Editing a nanobody against a bacterial cupin protein

The target is a bacterial ChrR-like cupin domain-containing protein.

Target sequence: MPGQIFINTIEQPWVDLTQFPGTQFLPLAEPVPQGSIHRLKMSAGTTIPVHIHLCDEYVYILAGVVETGGITSSVGTFWFTPANTRQGPHKAITDVELLTIRLGAMGTFEFDSDL

Starting nanobody, numbered sequentially rather than by an antibody scheme: QVQLQESGGGLVQAGGSLRLSCAASERNDSIKIVGWFRQGPGKEREFAAAIFWYYDATYYADSVKGRFTISRDNDKNTVYLQMNSLKPDDTAVYYCAAKEGSWAFRVDDPDEVDYWGQGTQVTVSS

In silico complex, binder last:
């Protein structure tokens, strides 16, 4: 096993999330199978629908203002969502950047057709 | 050891379309990104497109954006590259590439690729 791994991500390309128009993510690591540590950009007005992860998730707001579940939060906010907890919708009020740590697969999302 | 098998290359007129396929010989849950690089005559291997295996997350080189579409079929362990509006400059050997990862990496860096296919020739005539 290598020791510490250092990667300067400043020039790493952002990738589009086709399932969520208006978002891009920058992958950092997979801490557990199908989990993710990533940065996420949301352009203003972007909405991520209500969803449930079967795993713990941690989010830190790096920039902007986001409304989640009716609660407005801004840069410097940290939130923790325990496994099997309904969360969202997340709506970018401004352009937003998040650091996300998800300790498992994404789970299920409630799109309009599911309501 | 994963082996990648490309297919779908060939000769096509400018403006035409081709679809490349890349099938993996076995499921490998450590593979996170699959994509395509290409090498034209006298050129270095360059990135074309990539898709994250478990996400609908895609990335394209500027030279192919809007013309190429990458997609996947989870049941067949296969990634596709739909190439439309082909130009003579798209002539190249196209290599399927796969990346394992639990680490940060550049999606477009050939030095980060863990598995390469043998390549399939695409030739676009004027």
């Amino acid at each position: 096993m290598p020791g510490q791994i250092f990667i300067n991500t400043i020039e790493q390309p952002w990738v589009d999330l086709t399932q969520f128009p208006g978002t891009q993510f920058l992958p950092l690591a997979e801490p557990v199978p199908q989990g993710s540590i990533h940065r996420l950009k949301m352009s203003a007005g972007t909405t991520i629908p209500v969803h449930i992860h079967l795993c713990d998730e941690y989010v830190y707001i790096l920039a902007g203002v986001v409304e989640t579940g009716g609660i407005t939060s801004s840069v410097g906010t940290f939130w923790f969502t325990p496994a099997n907890t309904r969360q969202g919708p997340h709506k970018a009020i401004t352009d937003v950047e998040l650091l996300t740590i998800r300790l498992g697969a994404m789970g299920t999302f409630e799109f309009d057709s599911d309501l | 050891q994963v082996q990648l098998q490309e297919s779908g290359g060939g000769l096509v007129q400018a403006g035409g379309s081709l679809r490349l396929s890349c099938a993996a010989s076995e499921r490998n849950d450590s593979i996170k990104i699959v994509g395509w690089f290409r090498q034209g005559p006298g050129k270095e291997r360059e990135f074309a497109a990539a898709i994250f295996w478990y996400y609908d997350a895609t990335y394209y080189a500027d030279s192919v954006k809007g013309r190429f579409t990458i997609s996947r079929d989870n049941d067949k362990n296969t990634v596709y590259l739909q190439m439309n509006s082909l130009k003579p400059d798209d002539t190249a050997v196209y290599y399927c590439a796969a990346k394992e990862g639990s680490w940060a990496f550049r999606v477009d860096d050939p030095d980060e690729v863990d598995y390469w296919g043998q390549g399939t020739q695409v030739t676009v005539s004027s």

All structures and binding outcomes here are computed predictions, not measurements.

The binder's Tyr55, in CDR2, has no assignable contacts because the starting design has no reliable placement on the target. If that design acquires Y55K, which direction would predicted binding move? Downward, most likely. With a flexible, positively charged lysine in place of the ring, the placement is still uncertain, so no contact explains the drop.

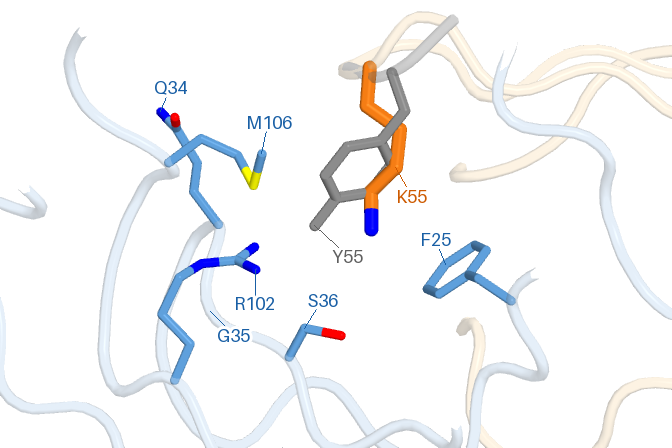
Y55K, with the old side chain in gray, the new one in orange, and target residues including Phe25, Ser36 and Arg102 in blue. The close-ups each come from a single predicted structure, whose polar contacts are dashed; a bond that most other predictions lack is treated as absent in the text.

Is predicted binding preserved, improved or reduced when the same tyrosine takes the edit Y55T? Reduced. Threonine is short, polar and branched, and this variant also lacks a dependable pose. Two quite different replacements falling short suggests that the aromatic ring is useful.

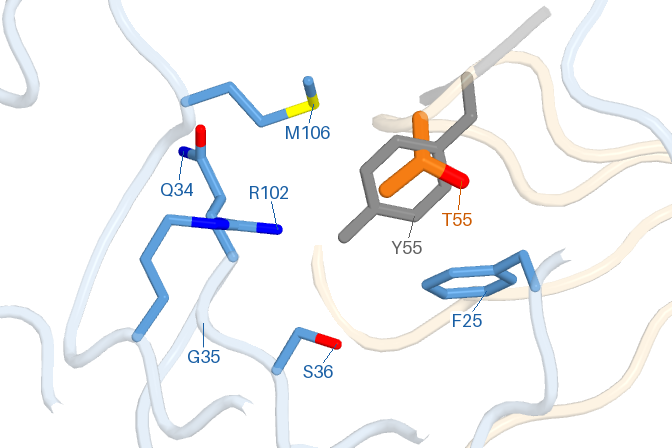
Y55T, shown with target residues including Phe25, Gly35 and Met106.

The binder's Ala57, also in CDR2, likewise has no trustworthy contacts. Is modelled binding gained or reduced with A57N? Reduced. Asparagine adds bulk and a polar amide, but the complex remains too uncertain to show why that hurts. The starting sequence is still the working design.

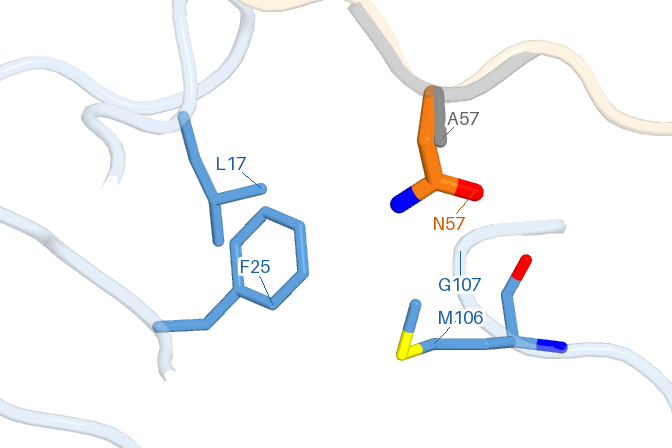
A57N, with the old binder laid onto the new pose beside target Leu17, Phe25, Met106 and Gly107.

F52Y adds a hydroxyl to the binder's Phe52, a CDR2 residue whose partners are unresolved. Does this variant lose predicted affinity? No, it gains affinity and becomes the working design. The nanobody now takes a definite pose, with Tyr52 against target Val15 and Pro27. The ring plausibly suits these nonpolar residues, although no hydrogen bond to the target appears that would explain the hydroxyl's benefit.

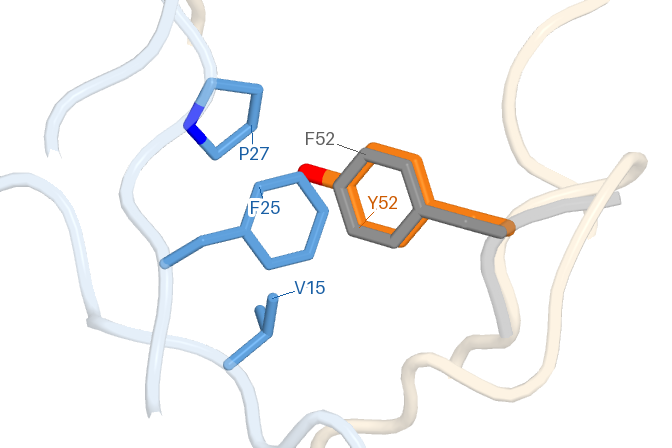
F52Y, shown with target Val15, Phe25 and Pro27.

In this pose, the backbone of the binder's Asp56 in CDR2 makes hydrogen bonds with target Thr18. Would D56I be a gain or a loss for predicted binding? A loss. The nanobody can no longer be placed with confidence. Since the old bonds came from the backbone, they do not readily explain why the side chain matters here.

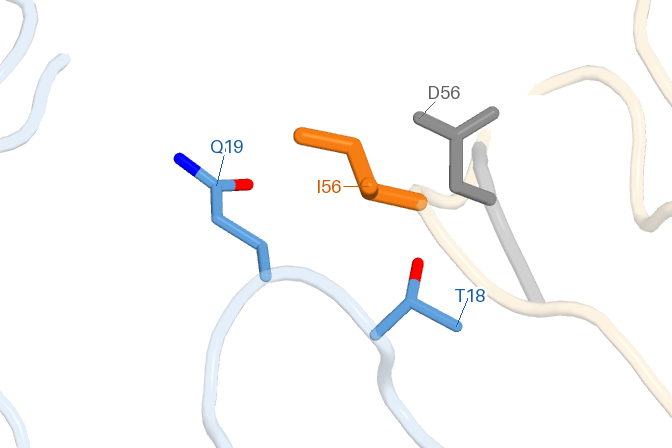
D56I, shown with target Thr18 and Gln19.

The binder's Tyr59, toward the end of CDR2, rests on target Pro13. In which direction does Y59D push computed binding? Downward, and the pose again becomes uncertain. Aromatic rings often stack well on proline, and a short, charged aspartate probably cannot supply that support.

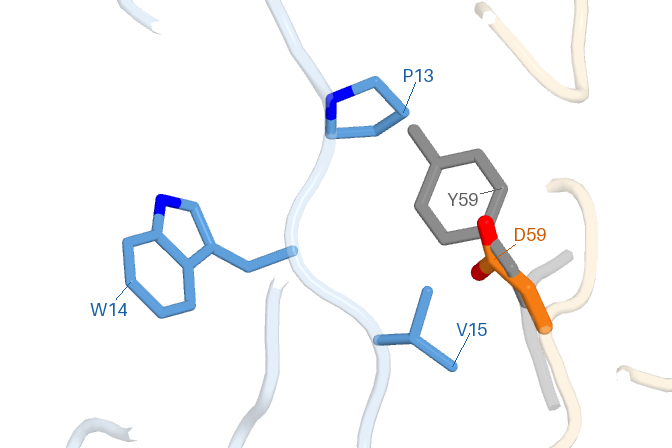
Y59D, shown with target Pro13, Trp14 and Val15.

In CDR3, the binder's Ser102 lies against target Glu30, and their backbones share a hydrogen bond. If the working design acquires S102R, which way is binding expected to move? Upward, most likely, and the edit is carried forward. Arg102 keeps the backbone bond, while the binder's Arg106 gains contact with target Glu11. A positive charge may suit the surroundings of the acidic Glu30, though Arg102 forms no salt bridge in the model.

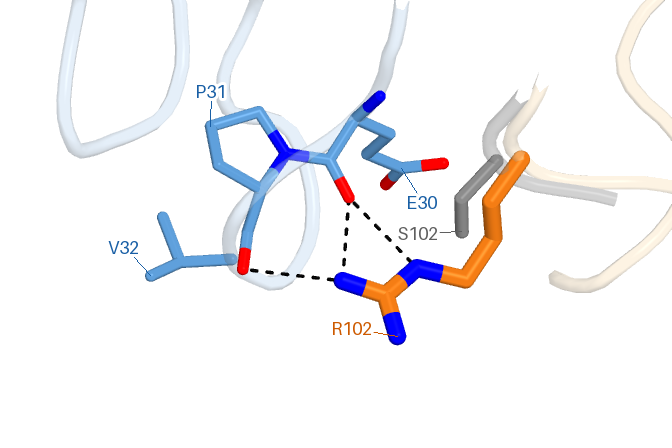
S102R, shown with target Glu30, Pro31 and Val32.

Next along CDR3, the binder's Trp103 covers target Ile5, Ile7 and Ala29. Is predicted binding preserved, improved or reduced following W103Y? Reduced. Tyrosine retains only the contact with Ile5. This hydrophobic patch seems to need the breadth of tryptophan's fused rings, which a smaller aromatic side chain cannot match.

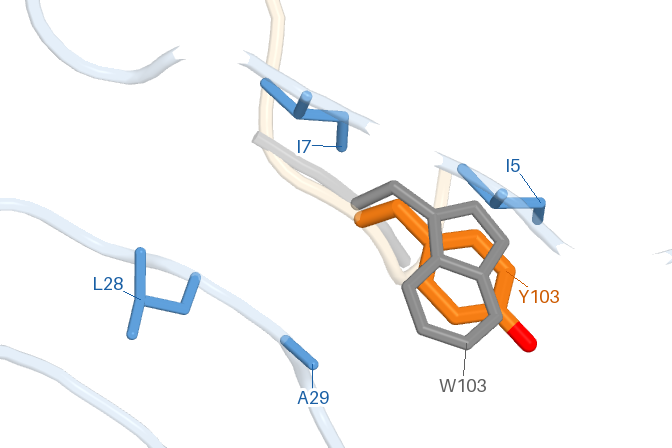
W103Y, shown with target Ile5, Ile7, Leu28 and Ala29.

The binder's Thr58 in CDR2 forms a backbone-to-backbone hydrogen bond with target Asp16. Is modelled binding gained or reduced with T58R? Reduced. The bond disappears and the arginine only grazes target Val15, Asp16 and Thr18, although the binder's Tyr54 picks up target Gln34. Branched threonine favors an extended backbone, which may matter more here than offering a positive charge to the aspartate.

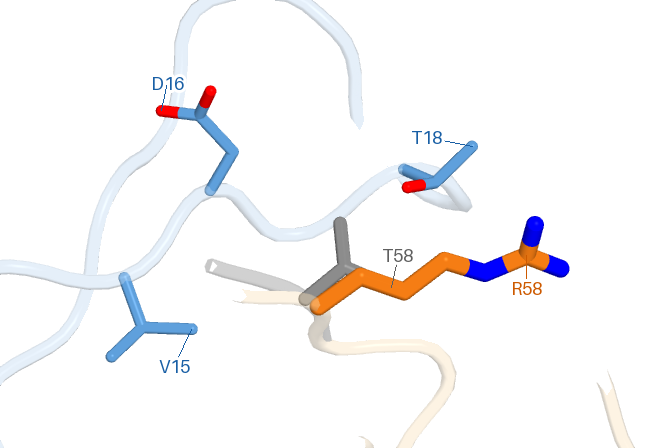
T58R, shown with target Val15, Asp16 and Thr18.

The binder's Ala57 now sits against target Phe25. Does the A57Y variant lose affinity? Yes, it is predicted to. Tyrosine reaches target Leu17, Phe25 and Met106, but the binder's Tyr52 leaves target Val15, and its Asp56 and Thr58 lose their backbone pairing with target Thr18 and Asp16. The large ring probably wedges CDR2 away, costing more than its own contacts return.

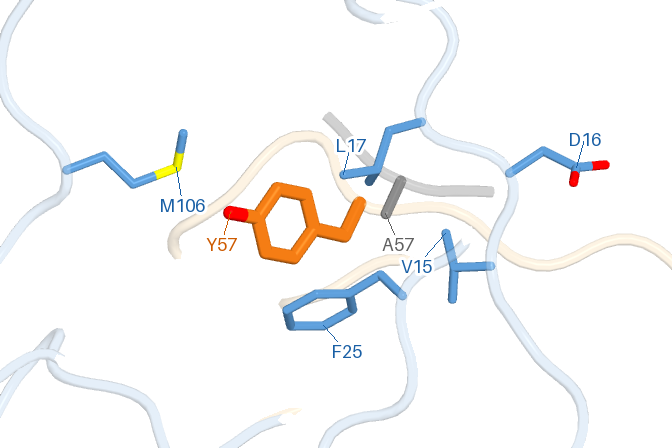
A57Y, shown with target residues including Leu17, Phe25 and Met106.

The binder's Ala104 in CDR3 touches target Ile7 and Leu28 and makes a hydrogen bond with Leu28, backbone to backbone. Would A104G be a gain or a loss for predicted binding? A gain, so it joins F52Y/S102R in the working design. Glycine hardly meets either residue, and the binder's Val107 leaves target Pro13, but its Phe105 settles onto target Pro27, Leu28 and Ala29. Removing the methyl group likely gives the loop the room or flexibility to seat that neighboring ring.

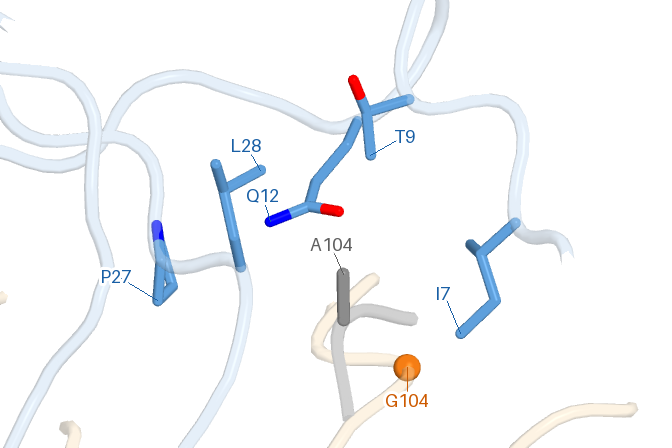
A104G, shown with target residues including Ile7, Pro27 and Leu28.

The binder's Tyr55 now leans on target Phe25 and Ser36 and makes a hydrogen bond to the backbone of Gly35. In which direction does Y55L push computed binding? Downward. Leucine keeps only the Phe25 contact. In the binder's CDR3, Gly104 bonds to target Leu28 and Val107 returns to target Pro13, while Phe105 leaves its patch. Like lysine and threonine, leucine presumably cannot replace a broad ring with a polar tip.

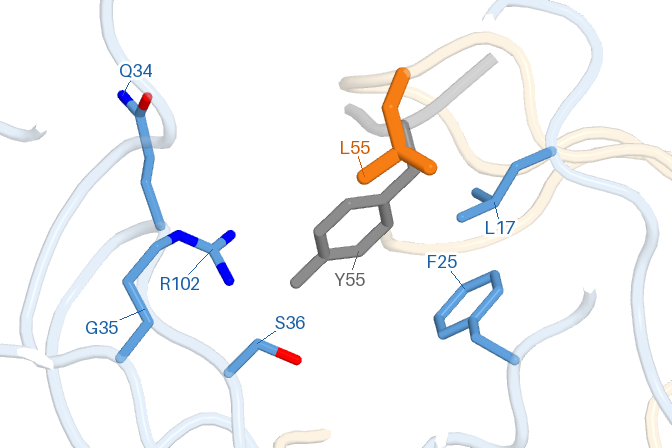
Y55L, shown with target residues including Phe25, Gly35 and Ser36.

The binder's Gly104 only brushes target Ile7 and Leu28. If the working design acquires G104W, which direction would predicted binding move? Downward, and by a large margin. Tryptophan restores the backbone bond with target Leu28 and covers Pro27, Leu28 and Ala29, the very contacts that the binder's Phe105 loses. The two rings appear to compete for one surface, which is better filled from position 105.

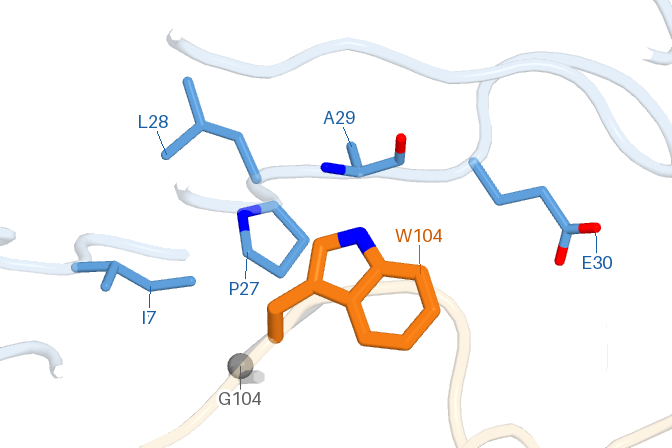
G104W, shown with target residues including Pro27, Leu28 and Ala29.

The binder's Asp56 still holds target Thr18 through its backbone. With S102R/A104G now in place, is modelled binding preserved, improved or reduced following D56I? Roughly preserved, and the working design keeps its aspartate. Isoleucine maintains the Thr18 bonds and adds contact with target Gln19, to no clear benefit. The same edit was harmful earlier, so perhaps the revised CDR3 makes the pose more tolerant.

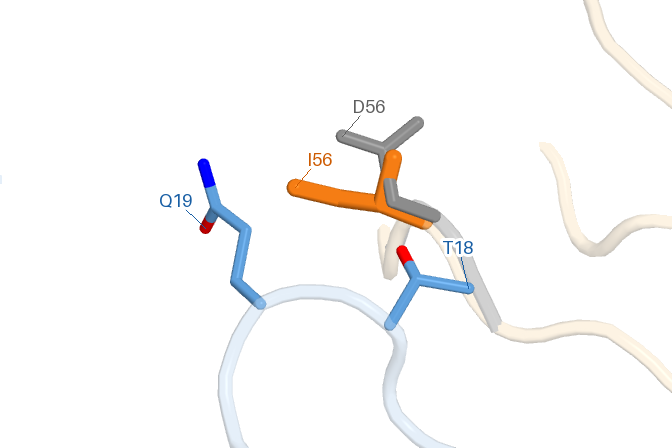
D56I, shown beside Thr18 and Gln19 of the target.

The binder's Phe105 in CDR3 lies across target Pro27, Leu28 and Ala29. Is predicted binding gained or reduced with F105A? Sharply reduced. Alanine makes only a glancing contact with target Gln12, and the binder's Asp108 comes away from target Pro13. The backbone bond between the binder's Gly104 and target Leu28 returns, but it is apparently a poor substitute for burying a large nonpolar ring.

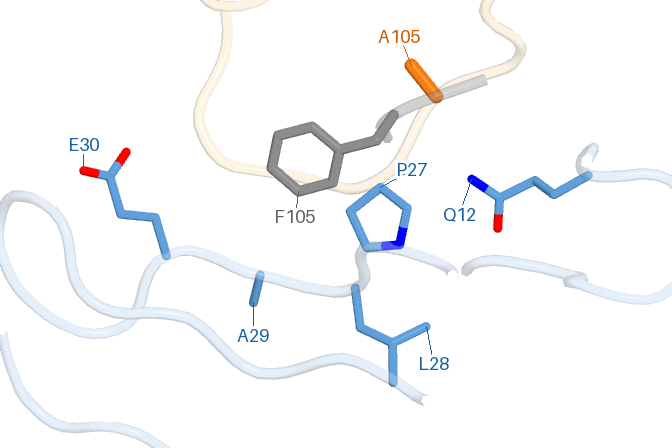
F105A, shown with target residues including Gln12, Pro27, Leu28 and Ala29.

G104M places a flexible, nonpolar chain where the binder's glycine skims target Ile7 and Leu28. Does this variant lose affinity? Yes, computed affinity falls. Methionine contacts target Pro27 and Leu28 and makes the backbone bond with Leu28, while the binder's Phe105 shifts from its patch to target Ile5 and Ile7. That alternative resting place may be why the loss is milder than with tryptophan.

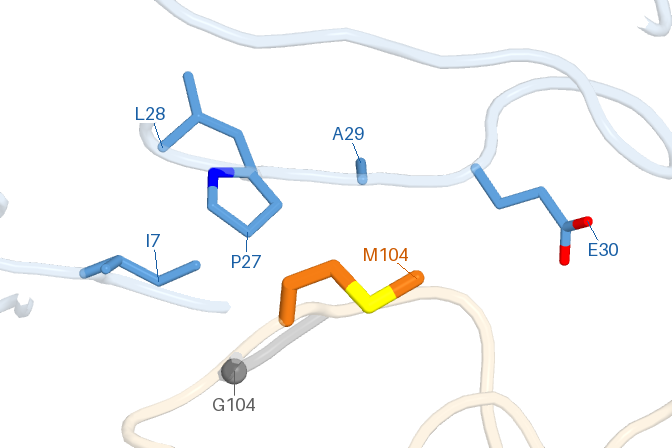
G104M, shown with target residues including Ile7, Pro27 and Leu28.

The binder's Ala57 is at this point in contact with target Val15 and Phe25. Would A57G be a gain or a loss for predicted binding? A gain, and the edit is kept. Glycine only lightly meets target Val15, Asp16 and Leu17. The binder's Asp56 also loses a hydrogen bond to target Thr18, and its Tyr59 loses contact with target Val15, so these changes do not explain the improvement. One possibility, consistent with asparagine and tyrosine both faring worse, is that CDR2 fits best with minimal bulk here.

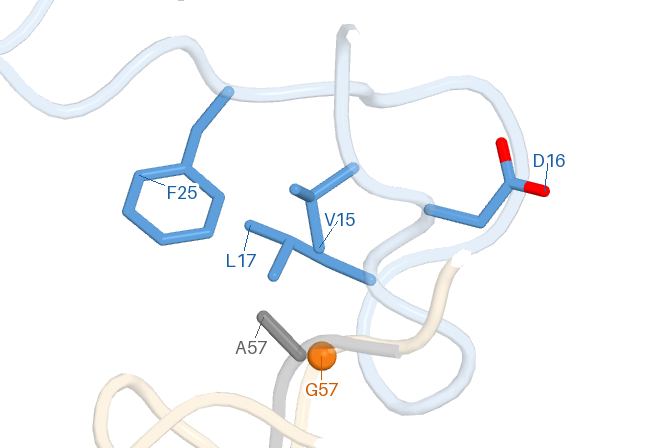
A57G, shown with target Val15, Asp16, Leu17 and Phe25.

The best design overall carries F52Y/A57G/S102R/A104G. It has a confidently modelled interface and is predicted to bind far better than the starting nanobody.

Final sequence: QVQLQESGGGLVQAGGSLRLSCAASERNDSIKIVGWFRQGPGKEREFAAAIYWYYDGTYYADSVKGRFTISRDNDKNTVYLQMNSLKPDDTAVYYCAAKEGRWGFRVDDPDEVDYWGQGTQVTVSS

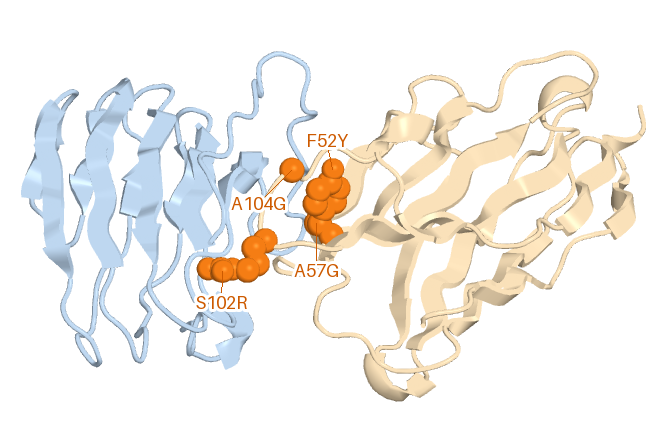
The whole final complex, with the target in pale blue, the binder in pale orange and the side chains that differ from the start as orange spheres.

What does this target want from a binder? The predictions favor aromatic side chains spread over its nonpolar surface. In the binder's CDR2, Tyr52 covers target Val15, Phe25 and Pro27, Tyr55 now reaches target Phe20, Met106 and Phe109, and Tyr59 rests on target Pro13. The binder's Trp53 meets target Pro27 and its Tyr54 meets target Leu17, Phe25, His38 and Met106, though no variant tests either position. In CDR3, the models favor tryptophan at 103 for target Ile5 and Ile7, and especially phenylalanine at 105 for target Pro27, Leu28 and Ala29.

Around these rings, the predictions favor threonine at binder position 58, paired with the backbone of target Asp16, and arginine at 102, bonded to the backbone of target Glu30 and Pro31. Positive charges complement the target's acids, with modelled salt bridges from the binder's Lys32 to target Glu30 and from its Arg106 to target Glu11.

At binder positions 57 and 104, the predictions favor glycine, probably because it lets neighboring residues fit. They disfavor shrinking the tested aromatics, disrupting the backbone pairing at 58, and adding bulk at either glycine, where a side chain can gain contacts of its own while displacing more useful ones.